Client: Which surface of the target does this binder cover? The target is a YkgJ family cysteine cluster protein from Euryarchaeota, and the binder is a 76-residue minibinder.

Target: MVFDCQQCGECCSHLGLVHSITEDRGNYTFVVFNRYTNESNVVVVDPDKQALYDDRAIFDKLPEACPFFRHQPGSEKAFCTVHLTRPDICRDYGCWRMLILSRTGRRAGRIMFSRYLCSEDPFVTRIFTECIDPVHEPDDNRWDDLVIRVLTERGYTVRK

Starting design: NSERSREELELLRNRVGVKMMSLIPKSKRLIKESSDERIRRASRRMVLAFAHLMETGEVDEQRFEDIAEELRRLMQ

Folding the sequences together gives this model.
């Protein structure tokens, strides 16, 4: 199953700890270095996101963000401005701890590593607020079991 | 105040998680392809440490950084 990014920005908000721009080749083309793998990649800002890339205000609030991470004004969604050419680590590894599917098998949301819920399904959001968050379970195995049980009882399917 | 401490721990989990995720594809490749047992062993430890973090949420940033440093030294 191909991972479909929900643009929550949780991972990208910290990928500046991993990635740095080491070369500006002009024309929105950059060499990006990964300090953990010691590998470099050539990336290009997506043609329709060049103006968005030029707005650097996000780093005042999110100094650890990936150099190509942006918020579009008026949107709650996060954008990768080099999405078409992004490094393999951004393609190869899903950024979810658990995937939530509806009764019809459609994606209803996902739970990020930090326990953050990324969902546009109001019933999933209500379930979390009313049944999961109040428990305050510190153990992550028991917390995962709680989430799976609560959602499964209400007709959702949860994939790890 | 305990909610802020919990939020700080969750932020730490996310910060460490993205660092570990950056090394997972390379570590999986090294397990398969490296002729150096020390590199394969360190790479397996990285994959297992990430699986542990994903399964339990327990963060050991120092262990991650030690494994990452060992891999870097071995590959120079």
């Amino acid at each position: 199953m191909v991972f479909d990014c929900q643009q929550c920005g949780e991972c990208c908000s910290h990928l500046g700890l991993v990635h740095s721009i080491t070369e500006d080749r002009g024309n929105y083309t950059f060499v990006v270095f990964n300090r953990y793998t010691n590998e470099s990649n050539v990336v290009v800002v997506d043609p329709d996101k060049q103006a968005l890339y030029d707005d650097r205000a996000i780093f005042d609030k999110l100094p650890e963000a990936c150099p190509f991470f942006r918020h579009q004004p008026g949107s709650e969604k996060a954008f990768c401005t080099v999405h078409l050419t992004r490094p393999d680590i951004c393609r190869d590894y899903g950024c979810w701890r658990m995937l939530i599917l509806s009764r019809t098998g459609r994606r209803a949301g996902r739970i990020m590593f930090s326990r953050y819920l990324c969902s546009e399904d109001p019933f999933v959001t209500r379930i979390f607020t009313e049944c999961i968050d109040p428990v305050h379970e510190p153990d992550d195995n028991r917390w995962d079991d709680l989430v799976i049980r609560v959602l499964t009882e209400r007709g959702y399917t949860v994939r790890k | 105040n305990s909610e802020r401490s919990r939020e700080e721990l969750e932020l730490l989990r996310n910060r460490v998680g993205v660092k570990m995720m950056s090394l997972i594809p390379k570590s999986k490749r090294l397990i398969k392809e490296s002729s150096d047992e020390r590199i394969r062993r360190a790479s397996r430890r990285m994959v297992l440490a990430f699986a542990h973090l994903m399964e339990t949420g327990e963060v050991d940033e120092q262990r991650f950084e030690d494994i990452a440093e060992e891999l870097r030294r071995l590959m120079q």

Consultant: It covers a patch of aliphatic and aromatic side chains bordered by charges. Binder helix 1 runs across the target's His14, Leu17, Val18 and Tyr93, helix 2 reaches its Phe113, and helix 3 rests against its Tyr36. All structures and outcomes here are computed predictions about the interface, not measurements. Each candidate is compared with the template, the best design so far.

Client: Does p.Arg15Phe/p.Leu23Phe/p.Glu55Leu leave binding intact?

Consultant: No, it severely impairs predicted binding. In the template, binder Arg15 forms a salt bridge with target Glu64, Leu23 lies against target Tyr36 and Thr37, and Glu55 grazes target Asn141. The candidate has no reliable pose. Lost charge pairing or added bulk could be responsible, but the three replacements cannot be separated.

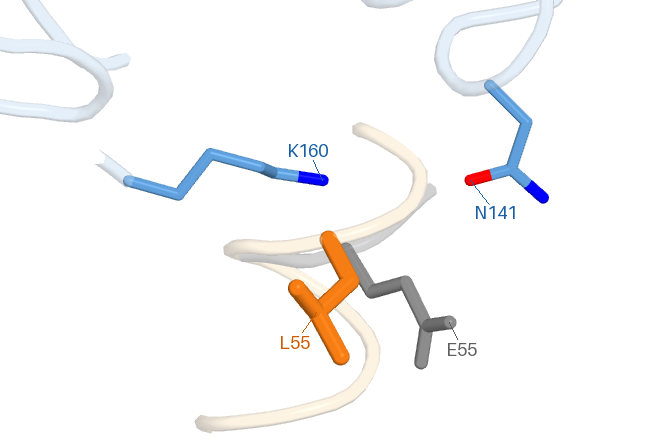
The p.Glu55Leu replacement, overlaid on the template's pose, with the old side chain gray, the new one orange, and target Asn141 and Lys160 blue. Each close-up shows one of several predicted models, with close polar atoms joined by dashes; a bond that most other predictions lack is treated as absent in the text.

Client: Is binding worse or better with p.Lys19Phe?

Consultant: Much worse, by prediction. Lys19 on binder helix 1 lies against target Leu17 and Tyr36, and no dependable placement emerges with phenylalanine. A rigid ring may fit poorly where a slender, flexible chain sits, even beside hydrophobic neighbours.

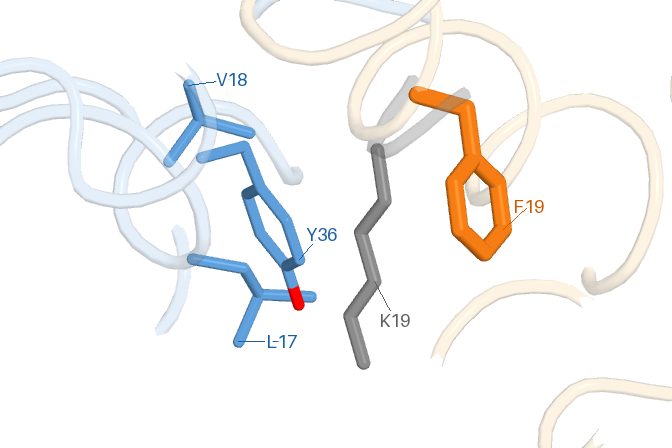
The p.Lys19Phe replacement, overlaid on the template's pose, with target Leu17, Val18 and Tyr36.

Client: After p.Arg15Met, does binding go down?

Consultant: Yes, predicted binding goes down. Binder Arg15 touches target His14 and Leu17 while pairing with Glu64. Methionine offers a long chain without the charge, which suggests that the salt bridge matters, although the new contacts are uncertain.

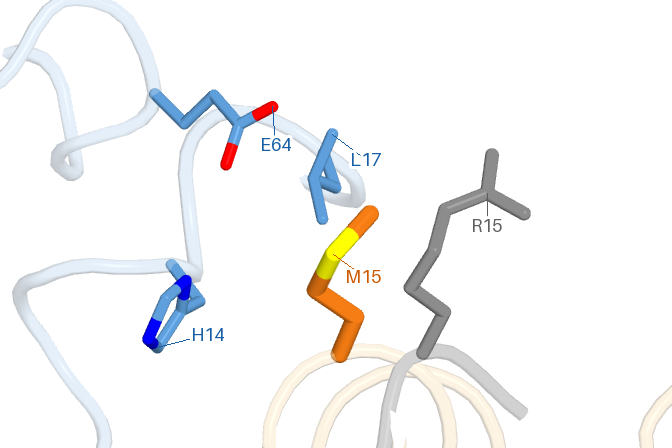
The p.Arg15Met replacement with target His14, Leu17 and Glu64.

Client: Does p.Phe64Leu sacrifice binding strength?

Consultant: Yes, modelled strength is sacrificed. Phe64 on binder helix 3 presses against target Tyr36. The candidate cannot be placed with confidence, but the smaller leucine probably covers that tyrosine less well than an aromatic ring does.

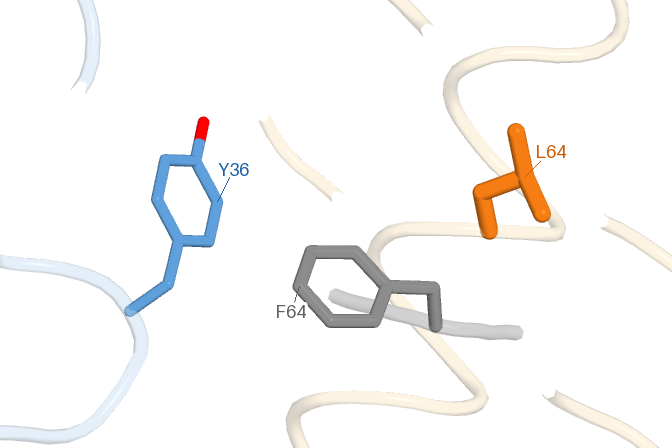
The p.Phe64Leu replacement beside target Tyr36.

Client: Say we put p.Ser22Trp into the binder. Gain, loss, or no real change?

Consultant: A large predicted loss. Ser22 on binder helix 1 sits against target Val18, and tryptophan leaves the pose unresolved. The likely reason is too little room for so large a side chain.

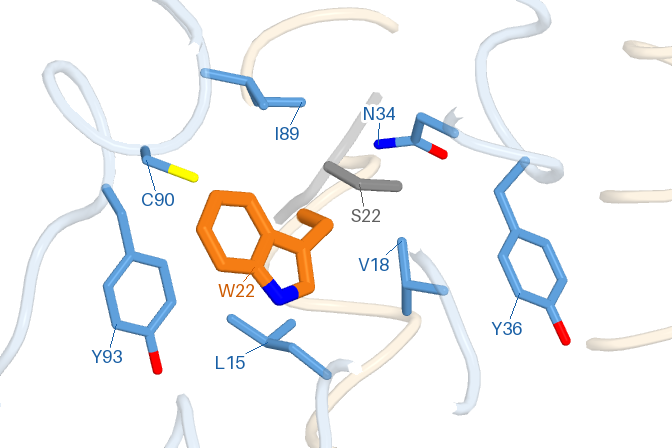
The p.Ser22Trp replacement among target residues including Val18, Asn34, Ile89 and Tyr93.

Client: Does p.Val18Ile/p.Arg29Glu/p.Phe50Ile leave binding intact?

Consultant: No, computed binding is badly impaired. Binder Val18 contacts target Cys11 and His14, binder Arg29 pairs with target Glu39, and binder Phe50 has no consistent partner. No trustworthy pose remains. Putting glutamate opposite Glu39 could cause repulsion, though either isoleucine might also disturb packing.

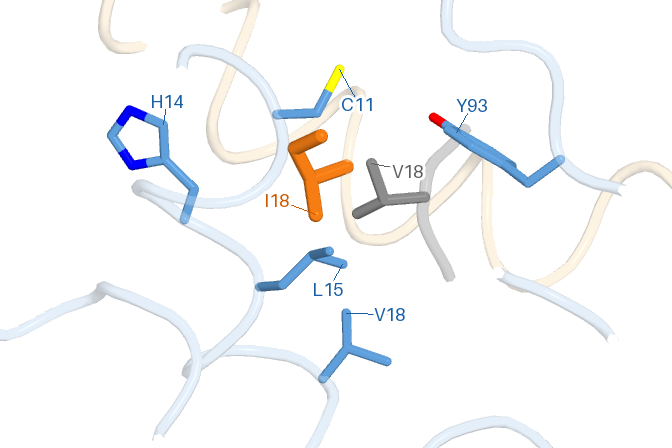
The binder's p.Val18Ile replacement with target Cys11, His14, Leu15, Val18 and Tyr93.

Client: Is binding worse or better with p.Ser22Glu/p.Glu55Leu/p.Gly57Tyr?

Consultant: Far worse in the prediction, with no clear placement. Binder Ser22 meets target Val18, whereas binder Glu55 and Gly57 only brush target Asn141 and Asp140. Burying a charge beside valine may be costly, as may removing a flexible loop glycine. The starting design remains the template.

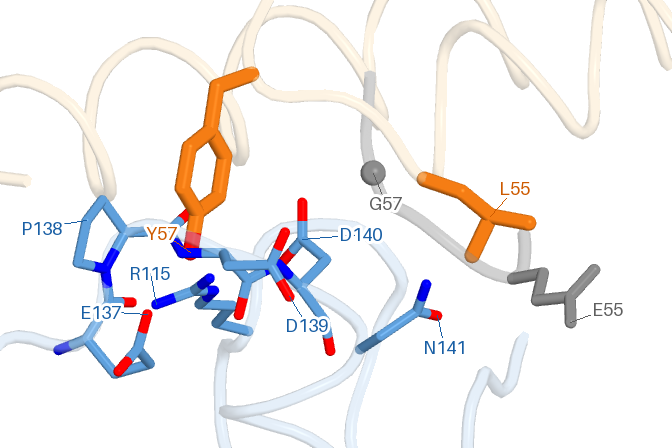
The p.Glu55Leu/p.Gly57Tyr replacements, overlaid on the template's pose, near target Arg115, Asp140 and Asn141.

Client: Does binding drop after p.Met54Lys?

Consultant: No, it is predicted to rise instead. Met54 on binder helix 2 contacts target Arg97 and Phe113, and lysine keeps only Phe113. The contacts do not explain the gain, though a charged tip might suit a partly exposed site. Lys54 enters the template.

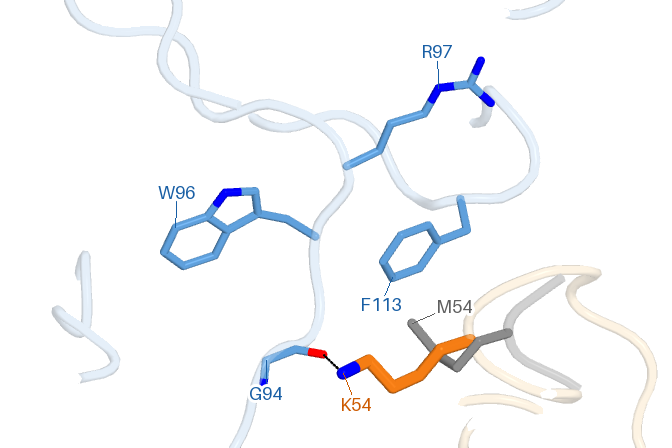
The p.Met54Lys replacement with target Gly94, Trp96, Arg97 and Phe113.

Client: Does p.Met21Lys sacrifice binding strength?

Consultant: Yes, a great deal of predicted strength. Met21 on binder helix 1 rests on target Tyr93. Lysine keeps that contact, touches target Cys95 and hydrogen-bonds to the backbone of target Gly94, but the binder shifts. The new bond may not repay the cost of drawing a charge out of water.

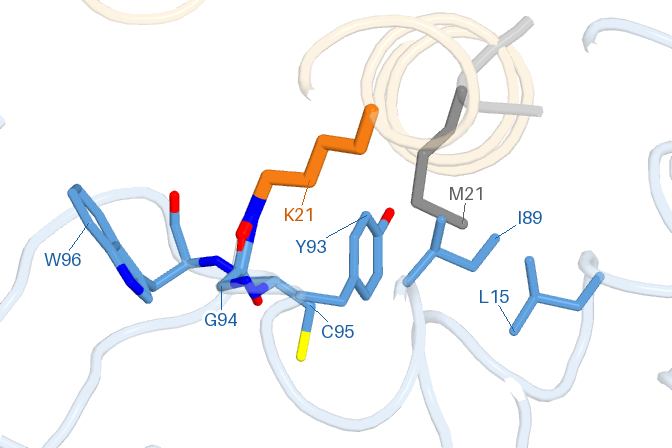
The p.Met21Lys replacement among target residues including Tyr93, Gly94 and Cys95.

Client: Suppose the binder carries p.Leu11Glu/p.Met21Ala/p.Pro25Leu. Gain, loss, or no real change?

Consultant: A heavy computed loss. These helix 1 residues originally meet target His14, Tyr93 and Ile89, respectively, and their replacements have no reliable placement. Glutamate and alanine plausibly give up hydrophobic packing, while removing proline may reshape the helix. No single cause is isolated.

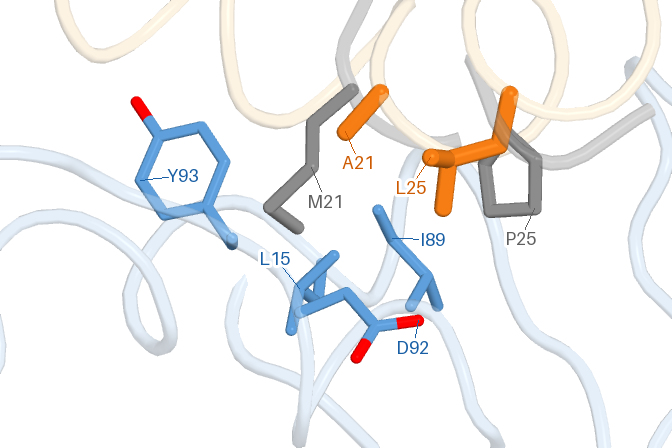
The p.Met21Ala/p.Pro25Leu replacements with target Leu15, Ile89, Asp92 and Tyr93.

Client: Does p.Asn14Arg/p.Met21Lys/p.Lys54Met leave binding intact?

Consultant: No, predicted binding suffers greatly, and the pose is uncertain. In the template, binder Asn14 hydrogen-bonds to target Glu10, Met21 meets target Tyr93, and Lys54 meets target Phe113. This candidate repeats the unfavorable Lys21 and undoes the favorable Lys54, so it says little about arginine at position 14.

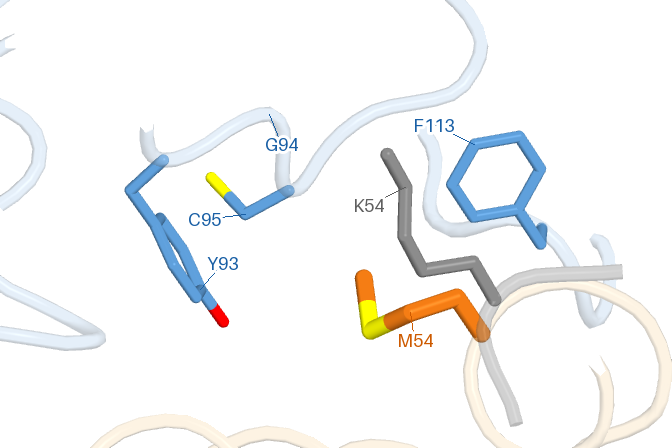
The p.Lys54Met replacement, overlaid on the template's pose, with target Tyr93, Gly94, Cys95 and Phe113.

Client: Is binding worse or better with p.Met21Ser/p.Pro25Leu/p.Lys54Leu?

Consultant: Much worse, as modelled. The template's contacts from these positions to target Tyr93, Ile89 and Phe113 give way to an unresolved pose. Small, polar serine probably cannot cover Tyr93 as methionine does, but either leucine could contribute to the loss.

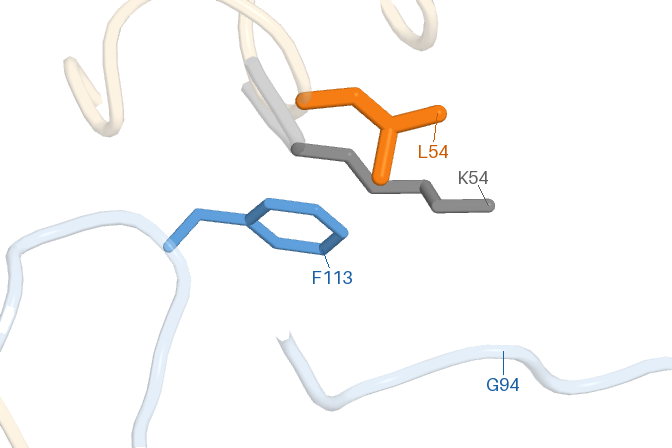
The p.Lys54Leu replacement, overlaid on the template's pose, with target Gly94 and Phe113.

Client: After p.Gly17Tyr, does binding go down?

Consultant: No, predicted binding stays about level. Gly17 on binder helix 1 hardly reaches target Tyr93. Tyrosine lies against target Phe113 and hydrogen-bonds to the backbone of target Gly94 and Trp96, while binder Lys54 and Glu55 pick up contacts with target Lys160. Why these additions bring no clear benefit is not evident, and the template is unchanged.

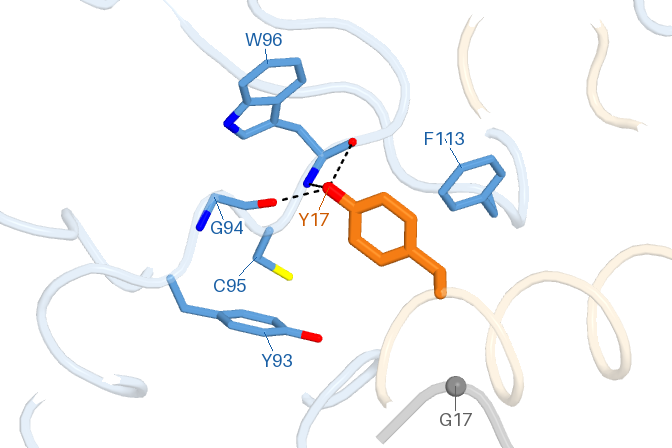
The p.Gly17Tyr replacement with target Tyr93, Gly94, Trp96 and Phe113.

Client: Does p.Gly17Tyr/p.Gly57Asn/p.Arg72Lys sacrifice binding strength?

Consultant: No, predicted strength improves. Binder Tyr17 again reaches target Gly94, Trp96 and Phe113, and two positions without steady partners join in. Asn57 in the binder's loop touches target Asp140 and hydrogen-bonds to Asn141 and Asp144, as suits an amide that can both donate and accept. Lys72 on helix 3 lies along target Tyr36 and bonds to the backbone of target Arg35.

Since Tyr17 alone changes little, the gain presumably needs one or both of the other replacements, perhaps together with it. All three enter the template.

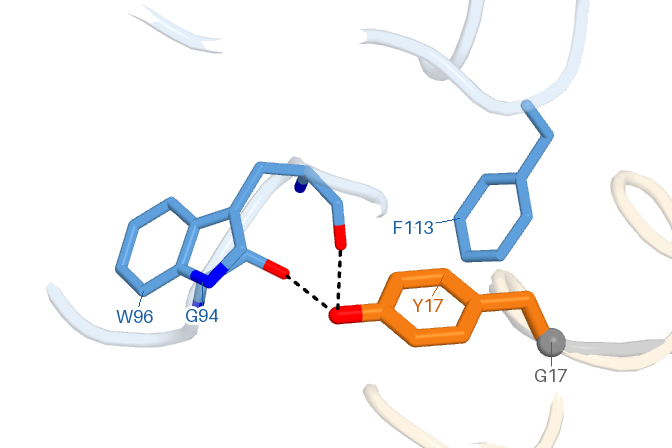
The p.Gly17Tyr replacement, with the old binder overlaid on the new pose, near target Gly94, Trp96 and Phe113.

Client: Say we put p.Met21Lys into this template. Gain, loss, or no real change?

Consultant: A predicted loss. Lysine retains methionine's contact with target Tyr93 and adds target Gly94, but binder Lys26 loses its salt bridge to target Glu39. Losses on two different templates suggest that this site prefers an uncharged, hydrophobic chain.

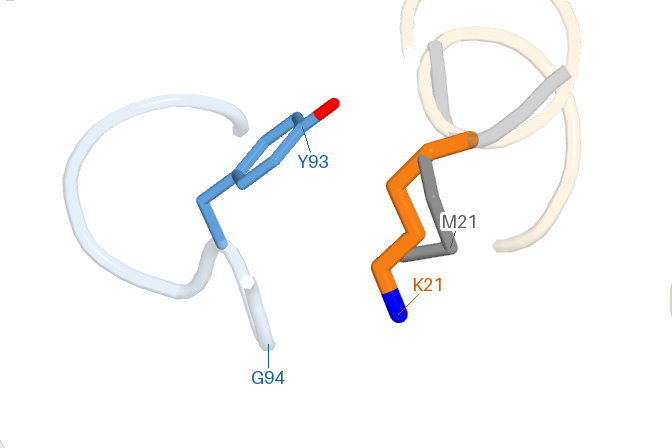
The p.Met21Lys replacement beside target Tyr93 and Gly94.

Client: Does p.Lys19Ile leave binding intact?

Consultant: No, it impairs modelled binding. Isoleucine keeps target Leu17 and Tyr36 and adds target Val18, and binder Arg13 gains a bond to the backbone of target Phe113. However, binder Glu65 loses its hydrogen bond to target Tyr36, and binder Glu10 and Arg15 lose touch with target Ser114 and His14, respectively. A branched chain, like the earlier ring, may fit less easily than lysine.

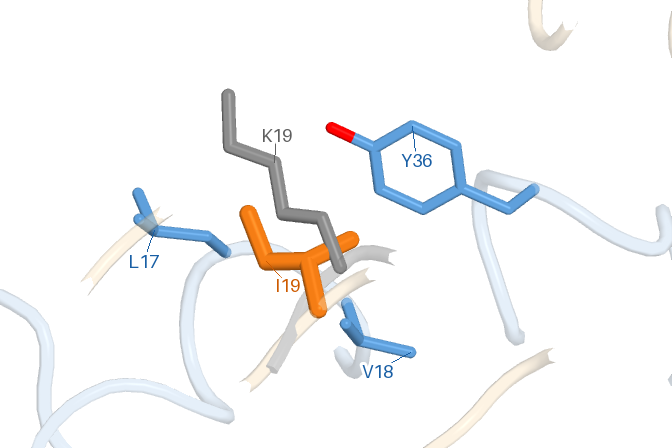
The p.Lys19Ile replacement with target Leu17, Val18 and Tyr36.

Client: Is binding worse or better with p.Asn14Ile?

Consultant: Better, by prediction. Asn14 on binder helix 1 contacts target Glu10, His14 and Phe113, with a hydrogen bond to that glutamate's backbone. Isoleucine gives up the bond but keeps the same neighbours. Nonpolar packing beside the two rings appears to be worth more, and Ile14 joins the template.

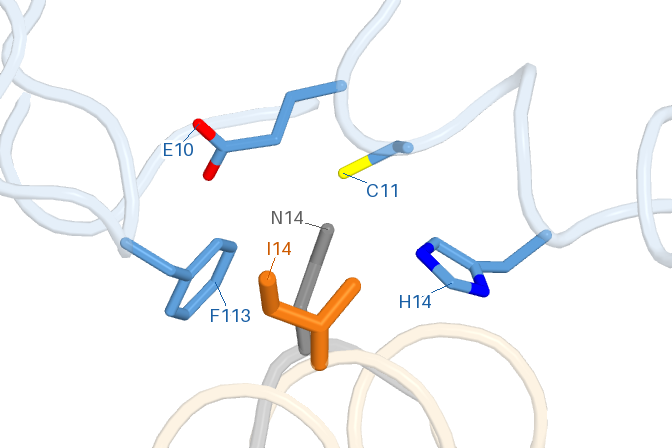
The p.Asn14Ile replacement with target Glu10, Cys11, His14 and Phe113.

Client: Does binding go down after p.Lys54Ser/p.Glu55Lys/p.Asn57Lys?

Consultant: Yes, it is expected to fall. Binder Lys54 touches and hydrogen-bonds to target Lys160, whereas serine only skims it. Lysine at binder position 57 loses asparagine's bonds to target Asn141 and Asp144. Binder position 55 goes from a glancing contact to a backbone bond with Asn141, and helix 1 contacts rearrange. The lost polar contacts probably outweigh the gains, though no replacement can be singled out.

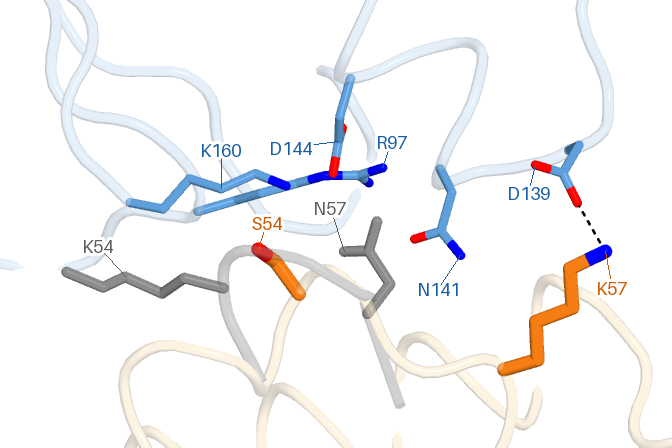
The p.Lys54Ser/p.Asn57Lys replacements, with the old binder overlaid on the new pose, near target Asp139, Asn141, Asp144 and Lys160.

Client: Which design is best overall?

Consultant: The one carrying p.Asn14Ile/p.Gly17Tyr/p.Met54Lys/p.Gly57Asn/p.Arg72Lys. Its predicted binding is far better than the starting design's, and its interface is modelled with confidence.

Final design: NSERSREELELLRIRVYVKMMSLIPKSKRLIKESSDERIRRASRRMVLAFAHLKETNEVDEQRFEDIAEELKRLMQ

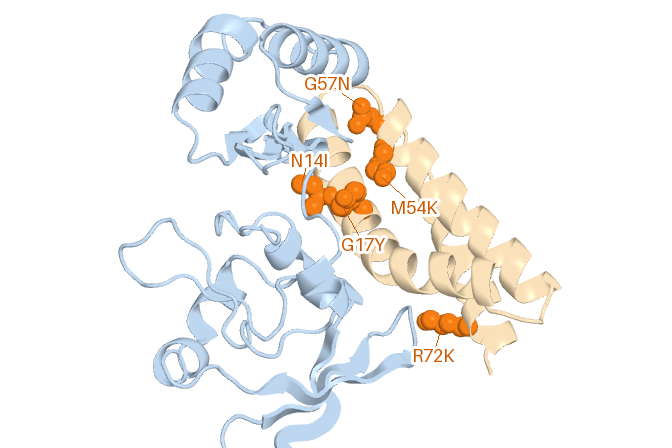
The whole final complex, with the target pale blue, the binder pale orange, and side chains that differ from the start as orange spheres.

Client: What does this target want from a binder?

Consultant: On binder helix 1, the predictions favor hydrophobic Ile14 against target His14 and Phe113, Met21 against target Tyr93, a flexible Lys19 and a small residue at 22. Binder Arg15, Lys26 and Arg29 supply positive charges for target Glu64 and Glu39. On helix 3, they favor aromatic Phe64 against target Tyr36. They also prefer lysine to methionine at binder position 54, and favor Tyr17, Asn57 and Lys72 as a group, hydrogen-bonding to the target's backbone and its Asn141 and Asp144.

They argue against a charge at binder position 21, great bulk at 22, a ring or branched chain at 19, and removing the charge at 15. Extra contacts alone are not enough to improve predicted binding, especially when they disturb those already in place.